# Swapping side chains on a minibinder for thioredoxin

The target is thioredoxin from Bacillales.

Target sequence: MQRLYQLSEIKKMIQERALVLLLIKTNQCGVCESIQAKAAGLLESYAGVKGIYVFMEDAPDTAAEYLALSAPTLLLFCQGKEVYRESRFVRFDELEKVLQRYEEALGNL

Starting minibinder sequence: QSLEEIVEEFLEEHPKITREEMYEFGEKLEKKFGFERKSKPNSYILLKNGKTVAELHLDEDNKLLVAAYKQ

Predicted starting complex, target first:
């Protein structure tokens, strides 16, 4: 997954790519590291999905922009629009179902 | 009752928790599903057959965060 440092970079990526998975994380968070490692492994099977992550400490305005009330928060954007999120309770079986659905939907356009 | 249903109900009932409450919840899950545990000051890691199936984390705002890696 690619690390970004500013909200402007995040917005640009979301607008430029068809599918973007954004991880909003904090420092000193063991579960954030576990989630990131699993998400990165999952994305190896979903080449159409661009994985990005940001530390809240680097870009604190990101939380307000996307209403991310806690870290970690996972957000999926399709064609610039948020279509899915997980926070507080992150379920990788559900995330994979959603990734598969949107990759198929874009393939049918 | 599934793990997901129990976690969802707990999170709804507990917008904030203490570390002690997180440990109590982790013990409840361990006993109900036969998980093994590893704990750290702000984390409770649940394992089955040596693999992590869920992780509980208490953030700096006393909010419980849960990751589930297995169904």
């Amino acid at each position: 997954m690619q690390r970004l440092y500013q909200l402007s970079e995040i917005k640009k990526m979301i607008q430029e790519r068809a599918l973007v998975l954004l991880l909003i994380k904090t420092n000193q968070c063991g579960v954030c590291e576990s989630i990131q490692a699993k998400a990165a492994g999952l994305l190896e099977s979903y080449a159409g999905v661009k994985g990005i992550y940001v530390f809240m400490e680097d870009a604190p305005d990101t939380a307000a922009e996307y209403l991310a009330l806690s870290a970690p928060t996972l957000l999926l954007f399709c064609q610039g629009k948020e279509v899915y999120r997980e926070s507080r309770f992150v379920r990788f079986d559900e995330l994979e179902k959603v990734l598969q659905r949107y990759e198929e939907a874009l393939g049918n356009l | 009752q599934s793990l997901e249903e129990i976690v969802e109900e707990f999170l709804e009932e507990h917008p904030k928790i203490t570390r002690e409450e997180m440990y109590e919840f982790g013990e409840k899950l361990e006993k109900k599903f036969g998980f093994e545990r590893k704990s750290k000051p702000n984390s409770y890691i649940l394992l089955k057959n040596g693999k992590t199936v869920a992780e509980l984390h208490l953030d700096e705002d006393n909010k419980l965060l849960v990751a589930a890696y297995k169904q």

Every structure and every effect on binding described here is a computer prediction, not a measurement.

## P15K

Problem: What happens when the binder's loop residue P15 becomes lysine?

Solution: P15K leaves predicted affinity essentially unchanged. Proline only grazes the target's R88, and lysine does the same, which suggests that this position contributes little to the interface. The starting design remains the parent sequence, the best design so far and the base for the next mutant.

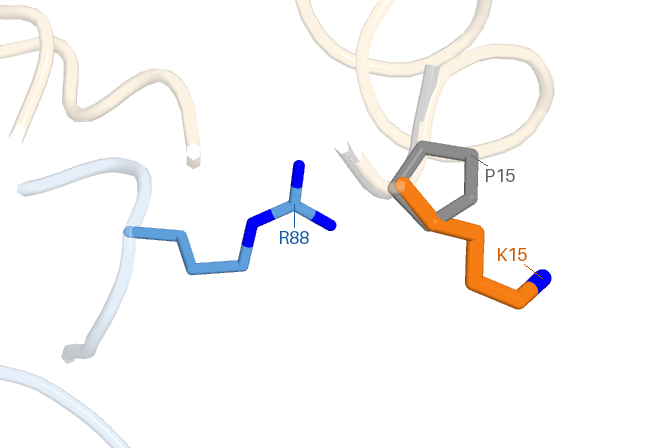
P15K beside the target's R88, with the old side chain in gray, the new one in orange and the target residue in blue. Only one of the repeated predictions is pictured each time, with dashes for its possible hydrogen bonds; only those that persist from model to model count as bonds in the text.

## P15E and V66Y

Problem: How does the binder fare with glutamate at position 15 and tyrosine in place of V66, on its fourth strand?

Solution: With P15E and V66Y, predicted binding is greatly reduced. In the parent sequence, V66 rests against the target's F89 and forms backbone hydrogen bonds with its R88 and V90. The model cannot place the mutant reliably. A bulky tyrosine may disturb that backbone pairing, although P15E could also contribute. Neither swap is kept.

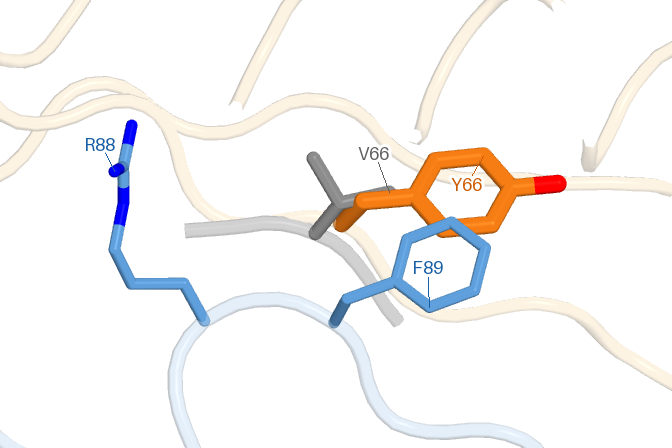
V66Y with the target's R88 and F89.

## L11M and Y44V

Problem: What comes of putting methionine at position 11 in the binder's first helix and valine at position 44 in its second strand?

Solution: Predicted affinity increases with L11M and Y44V. Like leucine, M11 lies against the target's R88 and F89, though hydrogen bonds to R88 from the binder's backbone at positions 11 and 14 disappear. Position 44 has no consistent contact with the target before or after. The contacts do not explain the gain or show which swap causes it. Both enter the parent sequence.

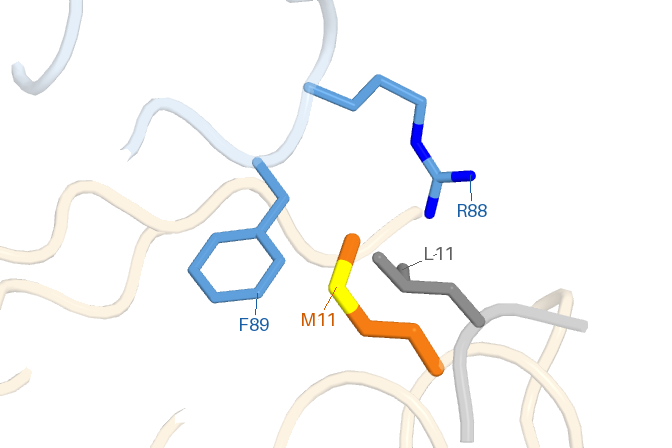
L11M next to the target's R88 and F89.

## V66W and Y69K

Problem: What if the binder's V66 becomes tryptophan and its loop residue Y69 becomes lysine?

Solution: The V66W and Y69K mutant is far less likely to bind, by the model. V66 normally sits against the target's F89, and Y69 against its K38 and F92, but the mutant has no dependable bound structure. Tryptophan might crowd the paired strands, and lysine might be repelled by K38. The parent sequence stays.

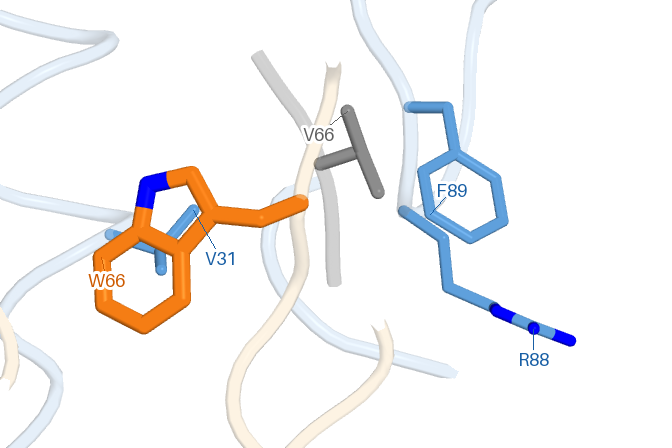
V66W among the target's V31, R88 and F89.

## E4Y

Problem: How does tyrosine compare with glutamate at position 4 of the binder's first helix?

Solution: E4Y improves predicted binding. Glutamate touches the target's F89 and R91, but holds its negative charge near the target's D93, which is also negative. Tyrosine keeps the first two contacts, then packs against D93 and hydrogen-bonds to it. Replacing a repulsion with a hydrogen bond probably explains the gain, even though the binder's A68 loses touch with F89. E4Y is carried forward.

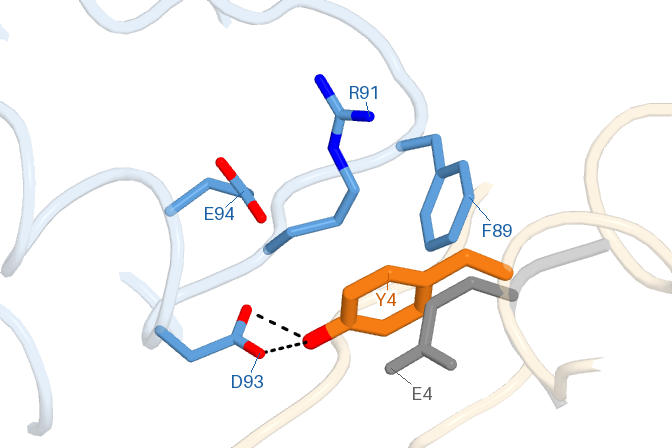
E4Y with the target's F89, R91, D93 and E94.

## E8W and H57Y

Problem: What do tryptophan at the binder's helical position 8 and tyrosine at position 57, on its third strand, do together?

Solution: Predicted affinity decreases with E8W and H57Y. Tryptophan still meets the target's F89 but cannot make glutamate's salt bridge to its R91. Y57 trades histidine's hydrogen bond to the target backbone at V31 for one at Q28, and its packing shifts from G30 and V31 to C29 and V31. Either lost polar contact could matter. Both swaps are dropped.

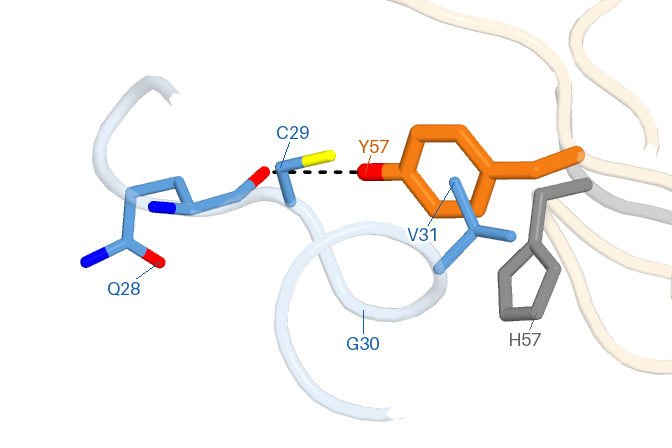
H57Y near the target's Q28, C29, G30 and V31.

## E60T and Y69T

Problem: What follows when the binder's loop residues E60 and Y69 both become threonine?

Solution: E60T and Y69T sharply reduce predicted binding. Position 60 gives up only a faint contact with the target's Q28. Y69, however, lies against the target's K38 and F92, whereas the short threonine just brushes F92 and D93. The missing ring is the likelier cause, and a new salt bridge from the binder's E55 to K38 does not compensate. The parent sequence is retained.

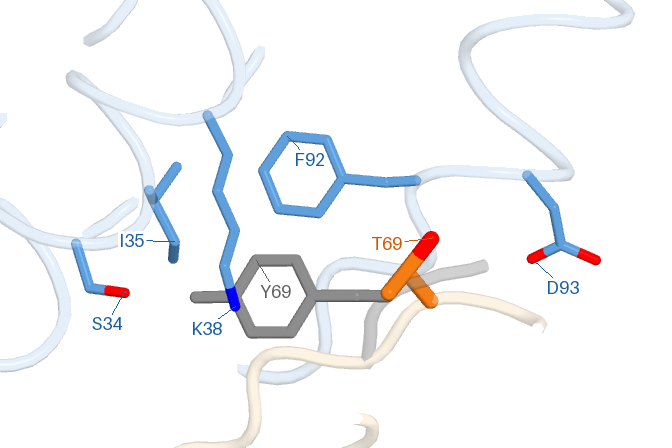
Y69T with the target's S34, I35, K38, F92 and D93.

## Y4T and A67F

Problem: What if the binder's Y4 shrinks to threonine while A67, on its fourth strand, grows to phenylalanine?

Solution: By the model, Y4T and A67F make binding much less likely. T4 keeps the target's F89 but loses R91 and D93. Where alanine touches only the target's I35, F67 also reaches V31, V90 and F92. Meanwhile, the binder's E55 loses its hydrogen bond to the target's S34, so the large ring may be displacing its neighbors. The two effects cannot be separated, and neither swap stays.

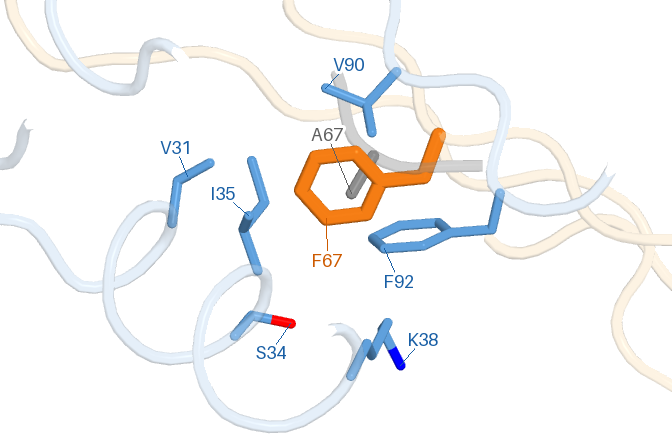
A67F among the target's V31, S34, I35, K38, V90 and F92.

## E55V

Problem: How does valine compare with glutamate at position 55 of the binder's third strand?

Solution: E55V alone causes a large decrease in predicted affinity. Glutamate hydrogen-bonds to S34 on a target helix, which valine's nonpolar side chain cannot do. That bond may be an important anchor, though the mutant yields no trustworthy complex to inspect. E55 stays.

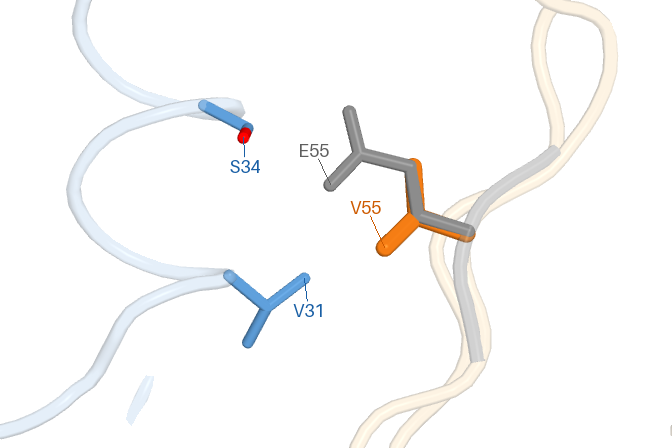
E55V laid onto the parent sequence's pose, with the target's V31 and S34.

## K63Q

Problem: What is the effect of replacing K63, on the binder's fourth strand, with neutral glutamine?

Solution: Predicted binding is about the same with K63Q. Both side chains lie against the target's R88, so the charge appears to matter little here. The parent sequence keeps its lysine.

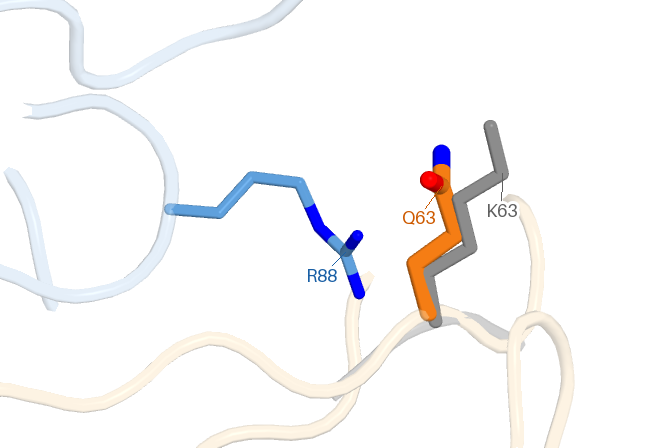
K63Q beside the target's R88.

## M11F and K70H

Problem: How does the binder respond to phenylalanine at position 11 and histidine at position 70, in its terminal loop?

Solution: With M11F and K70H, predicted affinity falls steeply. F11 touches the target's R88 and F89, as methionine does, while position 70 moves from grazing the target's E96 to grazing its D93. A rigid ring might fit less well than flexible methionine, but the contacts give no clear explanation. The mutant is set aside.

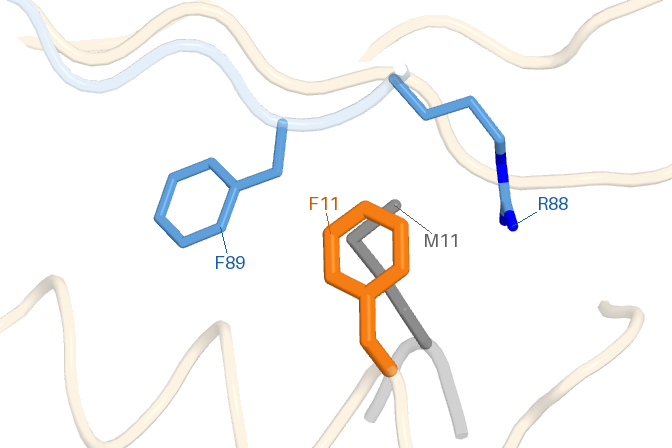
M11F with the target's R88 and F89.

## Y4M and L65F

Problem: What happens with methionine at binder position 4 and phenylalanine at position 65, on the fourth strand?

Solution: Y4M and L65F strongly reduce predicted binding. Methionine retains the target's F89 and R91 but loses both the packing and the hydrogen bond with D93. F65 meets the same target residues as leucine: V31, P72 and R88. The binder's H57 also parts from the target's G30. The missing hydroxyl, the added bulk or both may be responsible. The parent sequence stands.

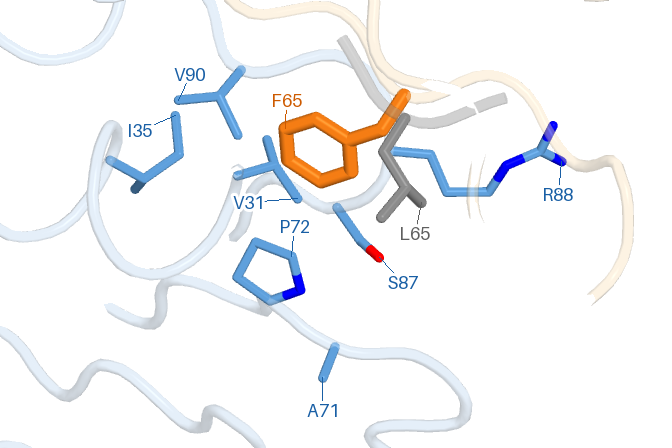
L65F among the target's V31, I35, A71, P72, S87, R88 and V90.

## H57M and K70N

Problem: What if the binder's H57 becomes methionine and its K70 becomes asparagine?

Solution: The model rates the H57M and K70N mutant less likely to bind. Methionine lies along the target's C29, G30 and V31 but lacks histidine's hydrogen bond to the V31 backbone. N70 gains contacts with the target's F92 and D93, plus a hydrogen bond to E96, which lysine hardly reaches. The bond lost at position 57 may outweigh these additions. Neither swap is adopted.

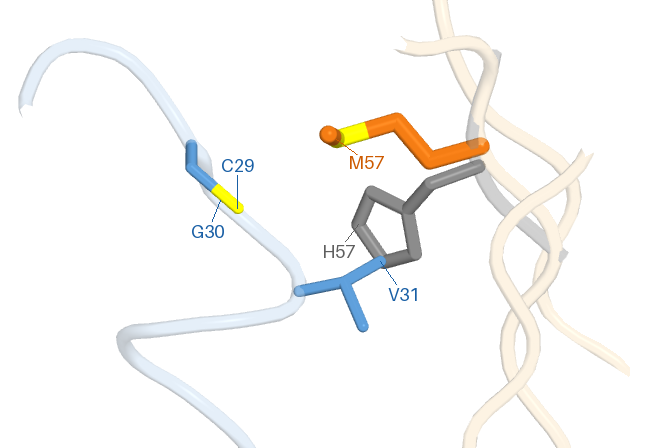
H57M next to the target's C29, G30 and V31.

## E60V and A68Q

Problem: How do valine at binder position 60 and glutamine at position 68, on the fourth strand, affect the complex?

Solution: E60V and A68Q lower predicted affinity. Position 60 still only skims the target's Q28. Q68 preserves alanine's backbone hydrogen bonds to the target's V90 and F92 and adds a contact with R91. However, the binder's Y4 separates from the target's D93, and its E8 from the target's F89, hinting that the longer side chain nudges the binder's helix aside. Both swaps are discarded.

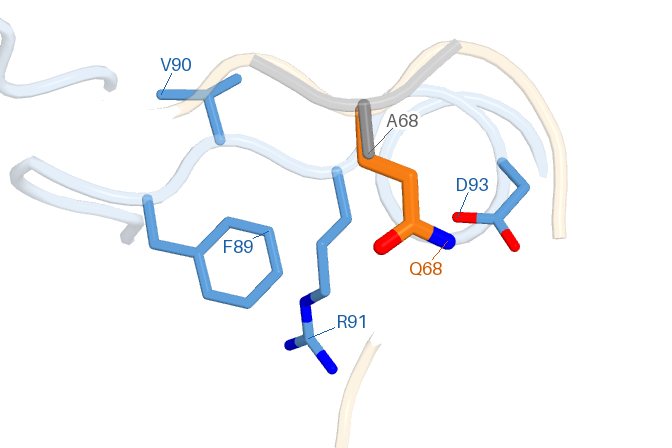
A68Q with the target's F89, V90, R91 and D93.

## Y4A and L65Q

Problem: What results from trimming the binder's Y4 to alanine and making its L65 a polar glutamine?

Solution: Predicted binding is reduced by Y4A and L65Q. Alanine touches the target's F89 and R91 but does not reach D93. Q65 keeps the target's V31 and P72, loses R88 and adds a hydrogen bond to the A71 backbone. That bond seems not to offset the losses at the two positions. The parent sequence is unchanged.

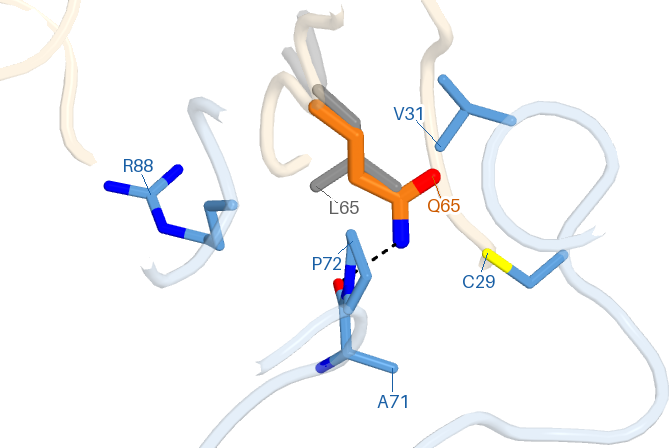
L65Q near the target's C29, V31, A71, P72 and R88.

## H57E and K63Q

Problem: What does glutamate at binder position 57 do alongside glutamine at position 63?

Solution: With H57E and K63Q, the design is more likely to bind, by the model. Histidine hydrogen-bonds to the target backbone at V31, while glutamate bonds at both G30 and V31. These residues begin a helix, where exposed backbone NH groups generally suit a negative charge. Q63 touches the target's R88 as lysine does, and since K63Q alone makes little difference, H57E probably supplies the gain. Both join the parent sequence.

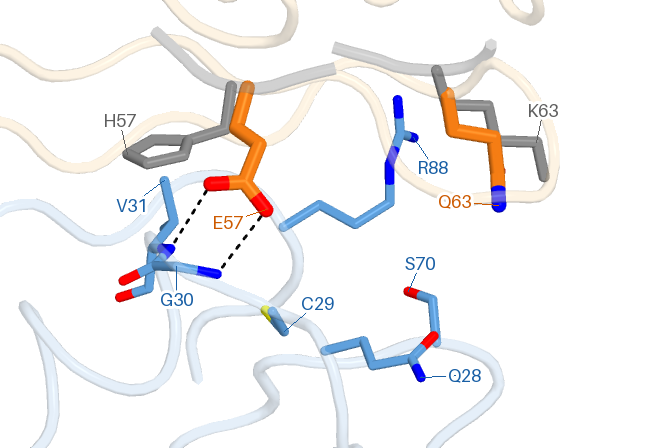
H57E and K63Q with the target's Q28, C29, G30, V31, S70 and R88.

## E55V and L65N

Problem: How does this new parent sequence take valine at position 55 together with asparagine at position 65?

Solution: Predicted affinity decreases greatly with E55V and L65N. V55 still touches the target's V31 but loses the hydrogen bond to S34. Of leucine's target partners, V31, P72 and R88, asparagine keeps only P72. E55V is already costly alone, and the thinner packing may add to the loss. Neither swap is kept.

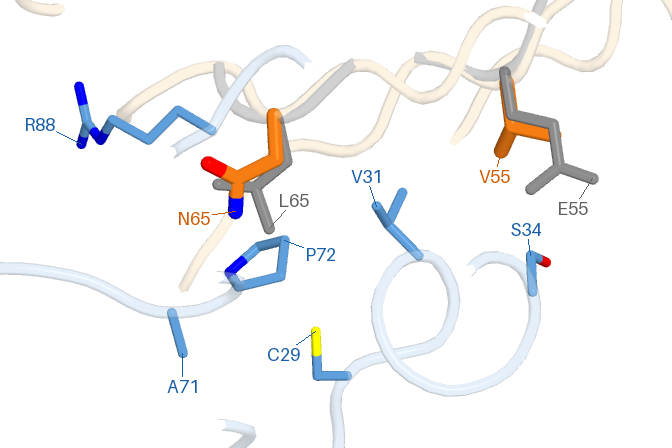
L65N and E55V with the target's C29, V31, S34, A71, P72 and R88.

## What this thioredoxin wants from a binder

The best design carries E4Y, L11M, Y44V, H57E and K63Q. Its predicted binding is much improved over the start, and its interface is modelled with confidence.

Final sequence: QSLYEIVEEFMEEHPKITREEMYEFGEKLEKKFGFERKSKPNSVILLKNGKTVAELELDEDNQLLVAAYKQ

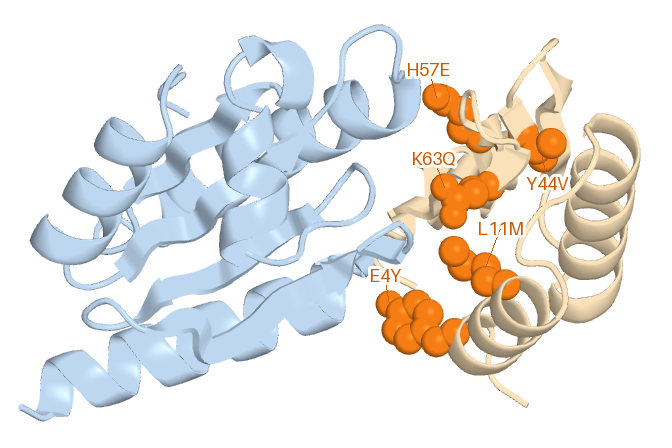
The whole final complex, with the target in pale blue, the binder in pale orange and the side chains that differ from the start as orange spheres.

The predictions favor a binder strand that pairs with the target backbone at R88, V90 and F92, here through V66 and A68. Modest hydrophobic side chains suit this stretch: leucine at binder position 65, valine at 66 and alanine at 67 and 68. Just beyond it, the aromatic Y69 covers the target's K38 and F92.

On one side, the binder's helix surrounds the target's F89 with Y4, V7, E8 and M11. Y4 adds a hydrogen bond to the target's D93, and E8 a salt bridge to its R91. On the other side, the model prefers two binder glutamates: E55 for the target's S34, and E57 for its backbone at G30 and V31.

The predictions argue most directly against a negative charge beside the target's D93 and against valine at binder position 55. They also discourage larger side chains at binder positions 65 to 68, polar ones at 65 and removal of the ring at 69, though that evidence comes from paired swaps and is less certain.